Student: The target is the DUF4145 domain-containing protein from Brevundimonas vesicularis: MQLTALSKEGYSVPNGKWTLAEFWPAASAPRVPEFLPQTVERSFVQGETNLGLHDHDEAAATMFRRALDLALKDRFPDLKGDLNKKIIKLAQDHVIPQSLADWAHEVRVIGNDGAHDLEGCTHEDAVAARDFVDAVLRYLFSLPGMIEARRLAD

The starting binder is a 66-residue minibinder: QHYRLRLRREGRSVIARVPMLPGIRSERLIFFLAAAAAERDPDGPAELPLPDGSRIPVHVEEVPDQ

Modelled complex:
Amino acid sequence: MQLTALSKEGYSVPNGKWTLAEFWPAASAPRVPEFLPQTVERSFVQGETNLGLHDHDEAAATMFRRALDLALKDRFPDLKGDLNKKIIKLAQDHVIPQSLADWAHEVRVIGNDGAHDLEGCTHEDAVAARDFVDAVLRYLFSLPGMIEARRLAD
Amino acid sequence: QHYRLRLRREGRSVIARVPMLPGIRSERLIFFLAAAAAERDPDGPAELPLPDGSRIPVHVEEVPDQ
């Protein structure tokens, strides 16, 4: 796991508000978020696979966006609209922090009007999509799943 | 007990403390929680919502930029 290397190189939220300068102690987590529905996990893994291949950034971004779309359909089946509208609604309803919705708008392949031009997708675009989707999936599935697993073990 | 993070924004620095809970082990998630807390109250405790309706305390303290 290379999470320590990531913390030393720094992160930034795409809207430029905060960058990570120091992180202690090193965190360790599975590379793929835990407690995902099988279809979501499969799409996320496909995104990671394509991200590791030369000149496959559009395919990677597509898979990460699909993972998020499937995740929101699974978790919030009554939520209507395209991906961007769903994220806005979740923030308005305080299901996710507004800062997460703000981040979505800065990730080109996620935050546009739902009709999205993936032509010219850069590696940076695909990595930004991966980072955003990873965070959302851990927030919506992994964190609650770990809490529930602990409660049941009691 | 906590992950300790230094976050920077245009000459400002904050120290954030994110609790070590079973579901909170991803650096990306921990950084996101710290940044979200810093946006709400860059100098004090912030209670961040979780999807199950519970909240977690993330403590933020503005510090000299070094």

Tutor: All structures and binding effects here are model predictions, so experiments might show something different.

Student: I need a binder at least as good as the starting design. Does the E27P variant clear that bar?

Tutor: Yes, it is predicted to surpass it, and becomes the current lead. At the start of the binder's helix, proline keeps the glutamate's contacts with target F23 and A27 and adds target L6. A nonpolar ring probably suits that greasy patch better than a charge, and proline fits well in a helix's first turn.

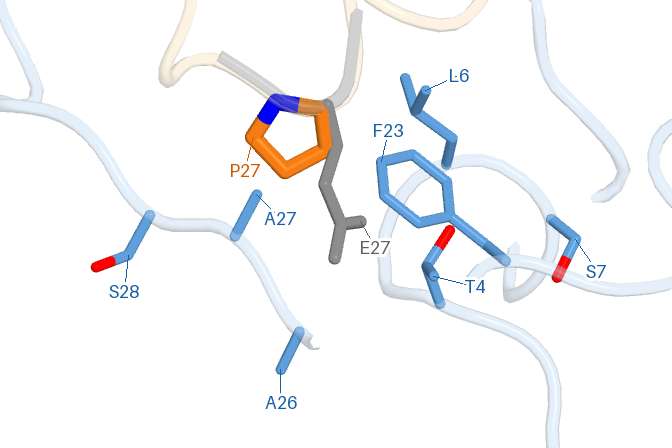
E27P near target L6, F23 and A27, with the old side chain gray, the new one orange and target residues blue. In every panel, a dashed line is a polar contact in that particular model; the text goes by what most predictions agree on, which may be fewer bonds.

Student: True or false: the Y3V variant binds less tightly than the current lead.

Tutor: True, and by a large predicted margin, so the lead stays. Y3, on the binder's first strand, lies against target F23, P25 and A27. With valine, the binder cannot be placed reliably. Perhaps this design depends on the ring's broad coverage.

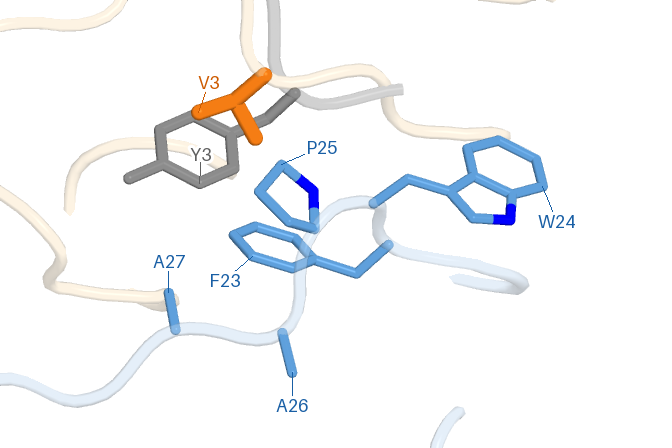
Y3V beside target F23, P25 and A27.

Student: What verdict would you give F32L+S54Y?

Tutor: Favourable; predicted binding goes up, and both swaps are kept. In the binder's helix, leucine retains target L100 and trades W103 for Y139. On its fourth strand, serine had no lasting contact, whereas tyrosine reaches target I147 and hydrogen-bonds to E148. Better fit or longer reach could be responsible; the pair doesn't separate them.

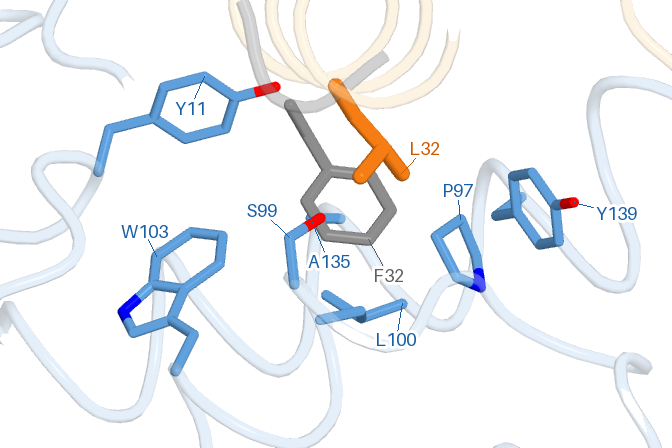
F32L among target L100, W103 and Y139.

Student: Classify the L33F variant as affinity-enhancing, affinity-reducing or neutral.

Tutor: Affinity-reducing in the model, so it is dropped. This helix position keeps target Y139 and gains L143, but binder A36 and E39 lose touch with target P97 and S99. The larger ring may nudge the rest of the helix away.

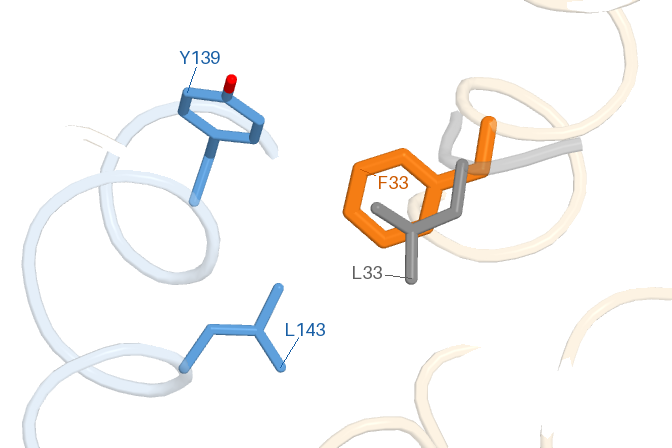
L33F beside target Y139 and L143.

Student: Is the I30A variant at least as good as the current lead?

Tutor: Yes, it is predicted to be better and takes over. Both residues touch target F23, while neighbouring binder F31 now gains target W18. A smaller side chain may let the helix settle more comfortably, though some contacts elsewhere disappear.

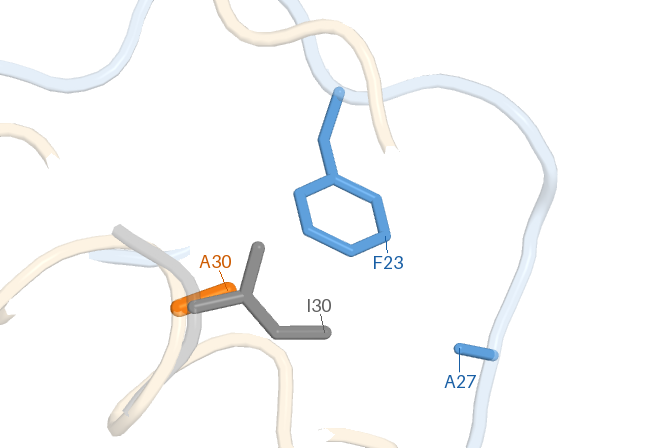
I30A near target F23 and A27.

Student: True or false: R6F+L29I binds less tightly than the current lead.

Tutor: True, far less tightly by prediction, so neither swap stays. Binder position 6 still pairs its backbone with target A21 and E22, but phenylalanine cannot keep arginine's salt bridge to E22. In the helix, L29 touches target R138, Y139 and L143, while isoleucine holds only Y139. Either loss could matter.

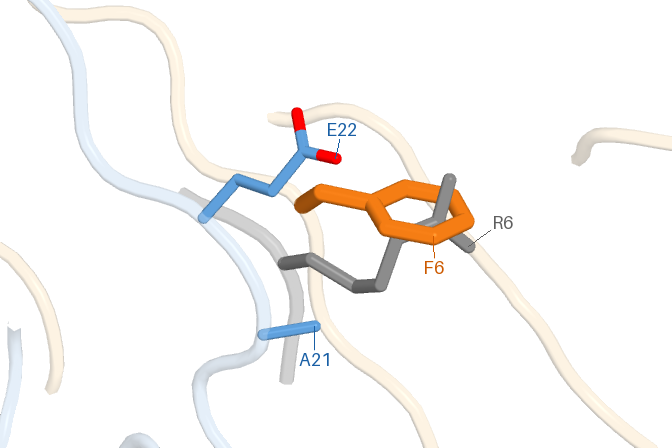
R6F beside target A21 and E22.

Student: What is your verdict on R28E+A35V+Y54S?

Tutor: Strongly unfavourable; predicted binding falls sharply and the lead stands. R28, in the binder's helix, forms salt bridges with target D131 and D134, and glutamate puts a negative charge beside those acids. Serine at 54 gives up target P144, I147 and E148, while valine at 35 keeps alanine's contact with target W18. Repulsion is a likely culprit, but it isn't isolated.

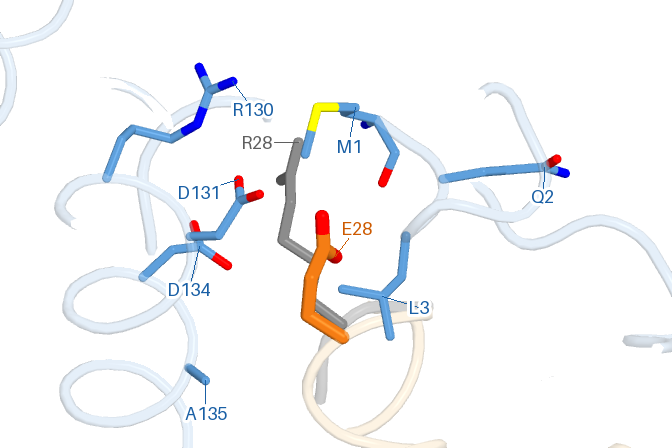
R28E near target R130, D131 and D134.

Student: How would you classify Y3V+L48V for affinity?

Tutor: Affinity-enhancing, the model says, and this becomes the lead. Binder V3 keeps target F23 but loses P25 and A27, while binder R25 picks up target P25 and a hydrogen bond to the A26 backbone. On the third strand, L48 had no lasting contact and valine only grazes target P97. Since Y3V alone did badly earlier, its effect seems to depend on L48V or the swaps kept in between.

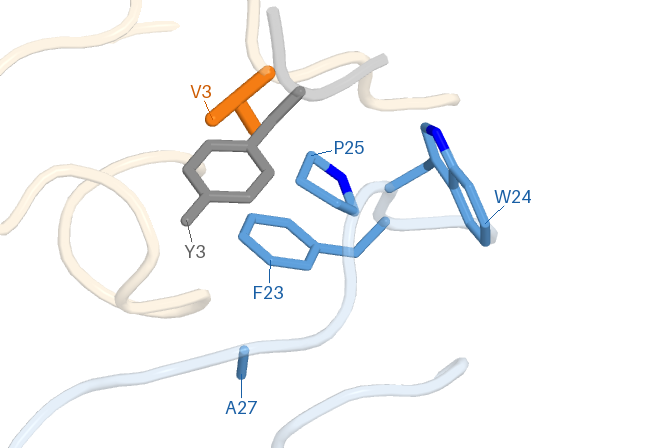
Y3V near target F23, W24, P25 and A27.

Student: Does the P64D variant at least match the current lead?

Tutor: No, it is predicted to fall far short and is discarded. Neither residue makes lasting contact with the target from this loop near the binder's end. Binder P51 loses a backbone hydrogen bond to target R75, but other contacts appear, so the interface doesn't explain the drop.

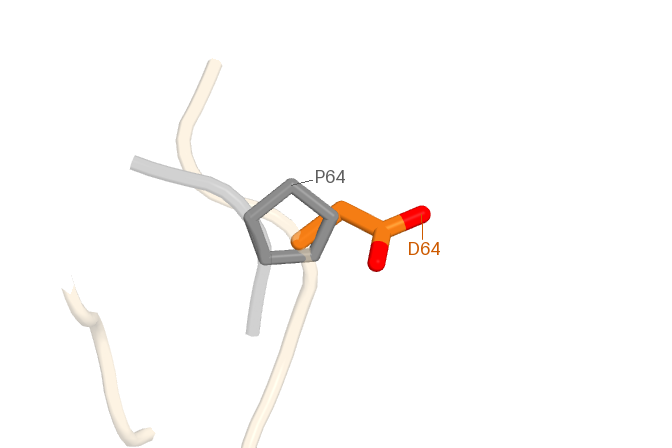
P64D, with no target residue close enough to be drawn.

Student: True or false: H2F binds less tightly than the current lead.

Tutor: False; predicted binding is roughly equal, and the lead keeps its histidine. At the tip of the first strand, both rings merely brush target W24 and P25, probably too lightly for their chemistry to count.

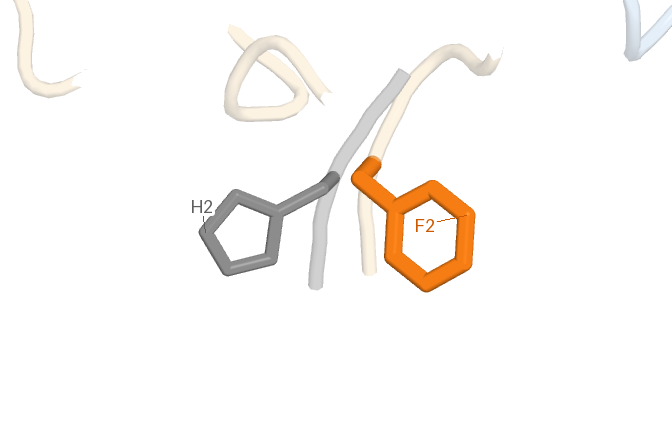
H2F, with no target residue near enough to show.

Student: What verdict does L29M+A36G+A38P get?

Tutor: Very unfavourable in the prediction, so none is kept. In the lead's helix, L29 meets target R138, Y139 and L143, A36 meets P97 and S99, and A38 meets W18. The variant has no trustworthy bound structure. Glycine loosens helices and an internal proline interrupts their hydrogen bonds, so the helix may suffer, though no single swap can be blamed.

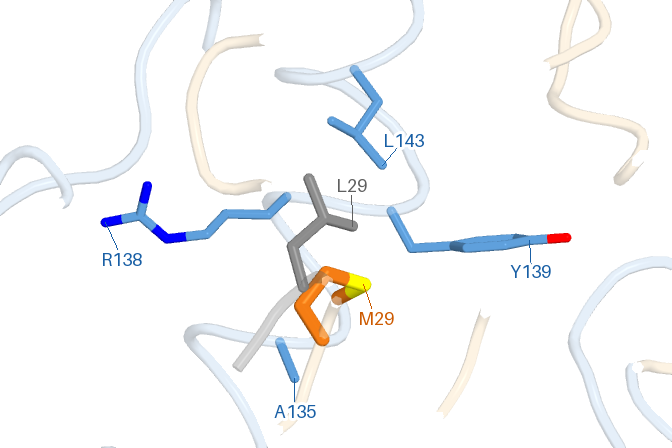
L29M beside target R138, Y139 and L143.

Student: Is A35V+D43K+P49R affinity-enhancing, affinity-reducing or neutral?

Tutor: Affinity-enhancing by prediction, and all three carry forward. Binder A35 only skims target W18 in the lead, whereas valine rests against it. Loop position 43 has no lasting contact either way, and strand position 49 keeps its backbone hydrogen bond to target Y139. Fuller nonpolar contact may help, but valine can't take sole credit, and it also appeared in the much weaker variant with R28E.

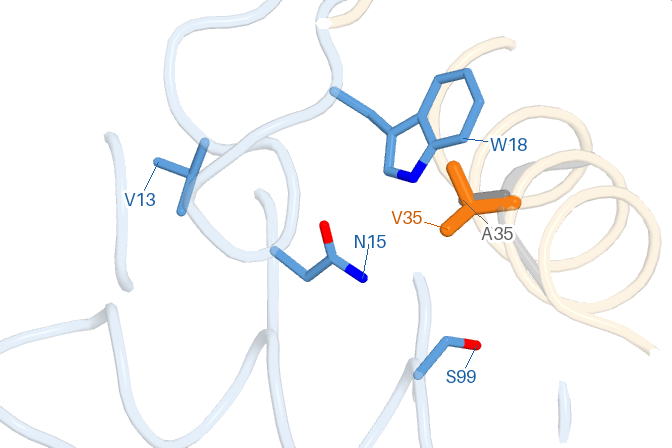
A35V near target V13, W18 and S99.

Student: I still need something as good as the current lead. Does R25F+R28H clear that bar?

Tutor: No, it is predicted to miss by a wide margin, leaving the lead unchanged. Binder loop residue R25 hydrogen-bonds to the backbone of target A26 and S28; phenylalanine abandons both and lies against target L143. Histidine at 28 hydrogen-bonds to target D131 and D134 but, being mostly uncharged, forms no salt bridges. Both changes plausibly weaken polar anchors.

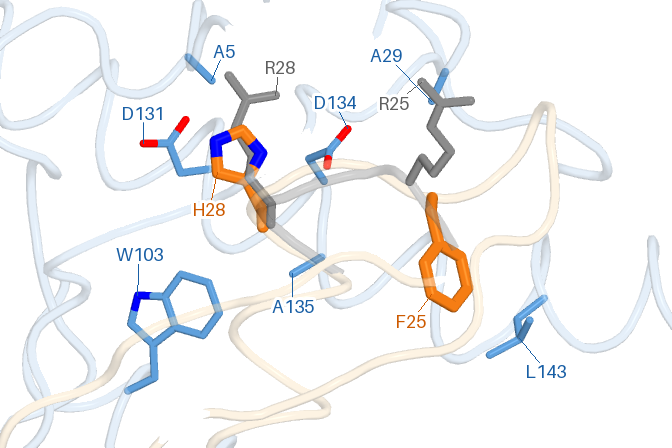
R25F+R28H with target D131, D134 and L143.

Student: True or false: the A36I variant binds less tightly than the current lead.

Tutor: True, much less tightly in the model, so alanine stays. Either side chain touches target P97 from the binder's helix, and some polar contacts even appear elsewhere. The contacts don't account for the loss, although a bulky branched residue may crowd this spot.

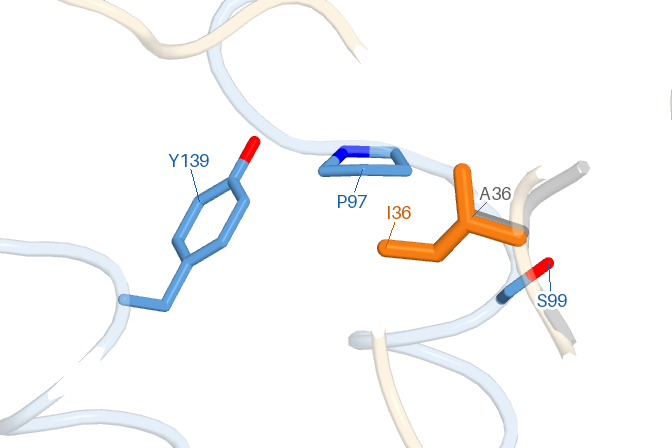
A36I near target P97, S99 and Y139.

Student: What verdict would you give R28F?

Tutor: Unfavourable; predicted binding drops steeply, and arginine remains. Phenylalanine still lies against target D131, D134 and A135, but the salt bridges are gone. This single swap agrees with the glutamate and histidine variants: the target's acids appear to need a positive partner, even with its own R130 nearby.

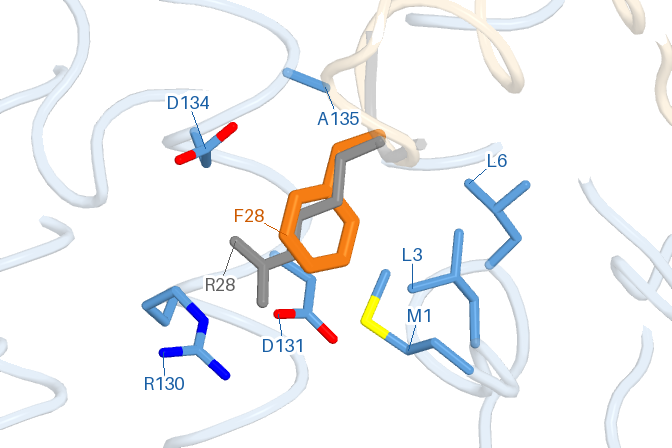
R28F near target R130, D131, D134 and A135.

Student: Classify the effect of F31M+L32W on affinity.

Tutor: Strongly affinity-reducing, as modelled, so the pair is dropped. Methionine at binder 31 keeps target W18, T19 and L20 but loses the ring's contacts with V13 and W103. Tryptophan at 32 adds target P97 and W103, yet binder L33 and A36 lose target Y139 and P97. A less well filled pocket, a displaced helix or both could explain it.

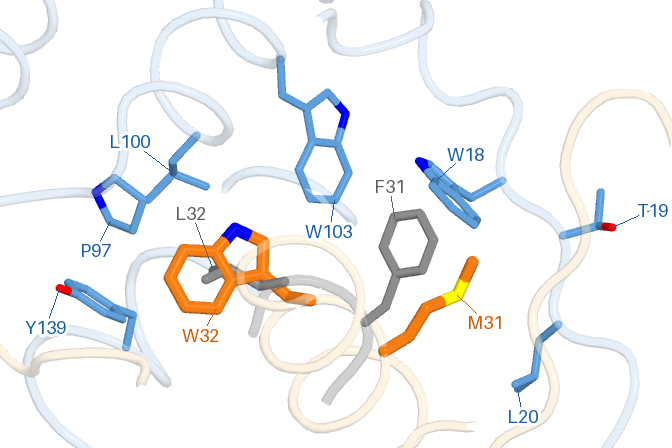
F31M+L32W among target W18, L20, L100, W103 and Y139.

Student: Is the A36Q variant at least the equal of the current lead?

Tutor: No, it is predicted to be far weaker, so the lead holds. Glutamine touches target P97 just as alanine does, while binder P27 and L50 lose target Y11 and Y139. Together with isoleucine's result, this suggests little room here for a larger side chain, polar or not.

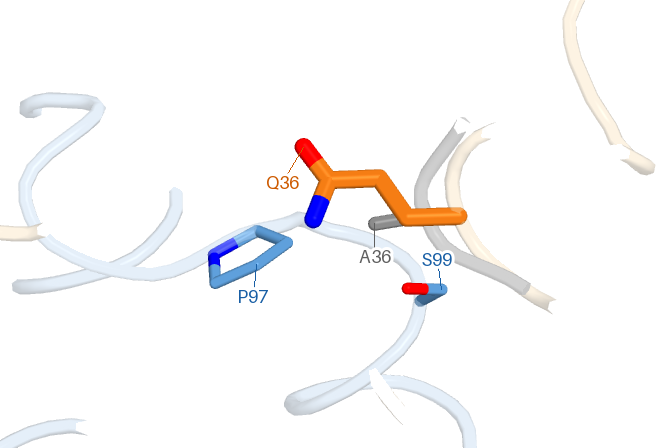
A36Q beside target P97 and S99.

Student: Which design comes out best overall?

Tutor: The current lead, carrying Y3V+E27P+I30A+F32L+A35V+D43K+L48V+P49R+S54Y. It is predicted to bind far better than the start, with a confidently modelled interface.

Its sequence is: QHVRLRLRREGRSVIARVPMLPGIRSPRLAFLLAVAAAERDPKGPAEVRLPDGYRIPVHVEEVPDQ

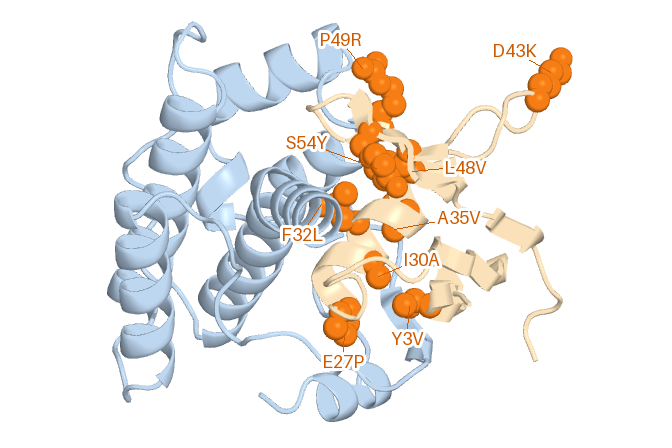
The whole final complex, with the target pale blue, the binder pale orange and side chains that differ from the start as orange spheres.

Student: So what does this target want from a binder?

Tutor: The predictions favor a strand and a helix working together. Binder R4, R6 and R8 pair through their backbones with the target strand from T19 to W24, with R4 and R6 also forming salt bridges to target E22. Nonpolar binder L5 and L7 cover target L20, F23 and W18.

In the binder's helix, the clearest preference is arginine at 28, facing target D131 and D134. Single swaps also favor proline at 27 and alanine at 30, both against target F23, leucine over phenylalanine at 33, and alanine at 36 against target P97. With less certainty, since they changed in groups, the predictions favor an aromatic ring at 31, leucines at 29 and 32 against target Y139, and valine at 35 against target W18. Outside the helix, the same caution applies to binder R25, bonding to the target's loop, and Y54, reaching target I147.

They disfavor removing the positive charge at binder 28, adding bulk at 33 or 36, and probably putting glycine or proline in the helix's later turns. Extra contacts alone don't ensure better predicted binding, and even a residue away from the interface, such as binder P64, can be costly to replace.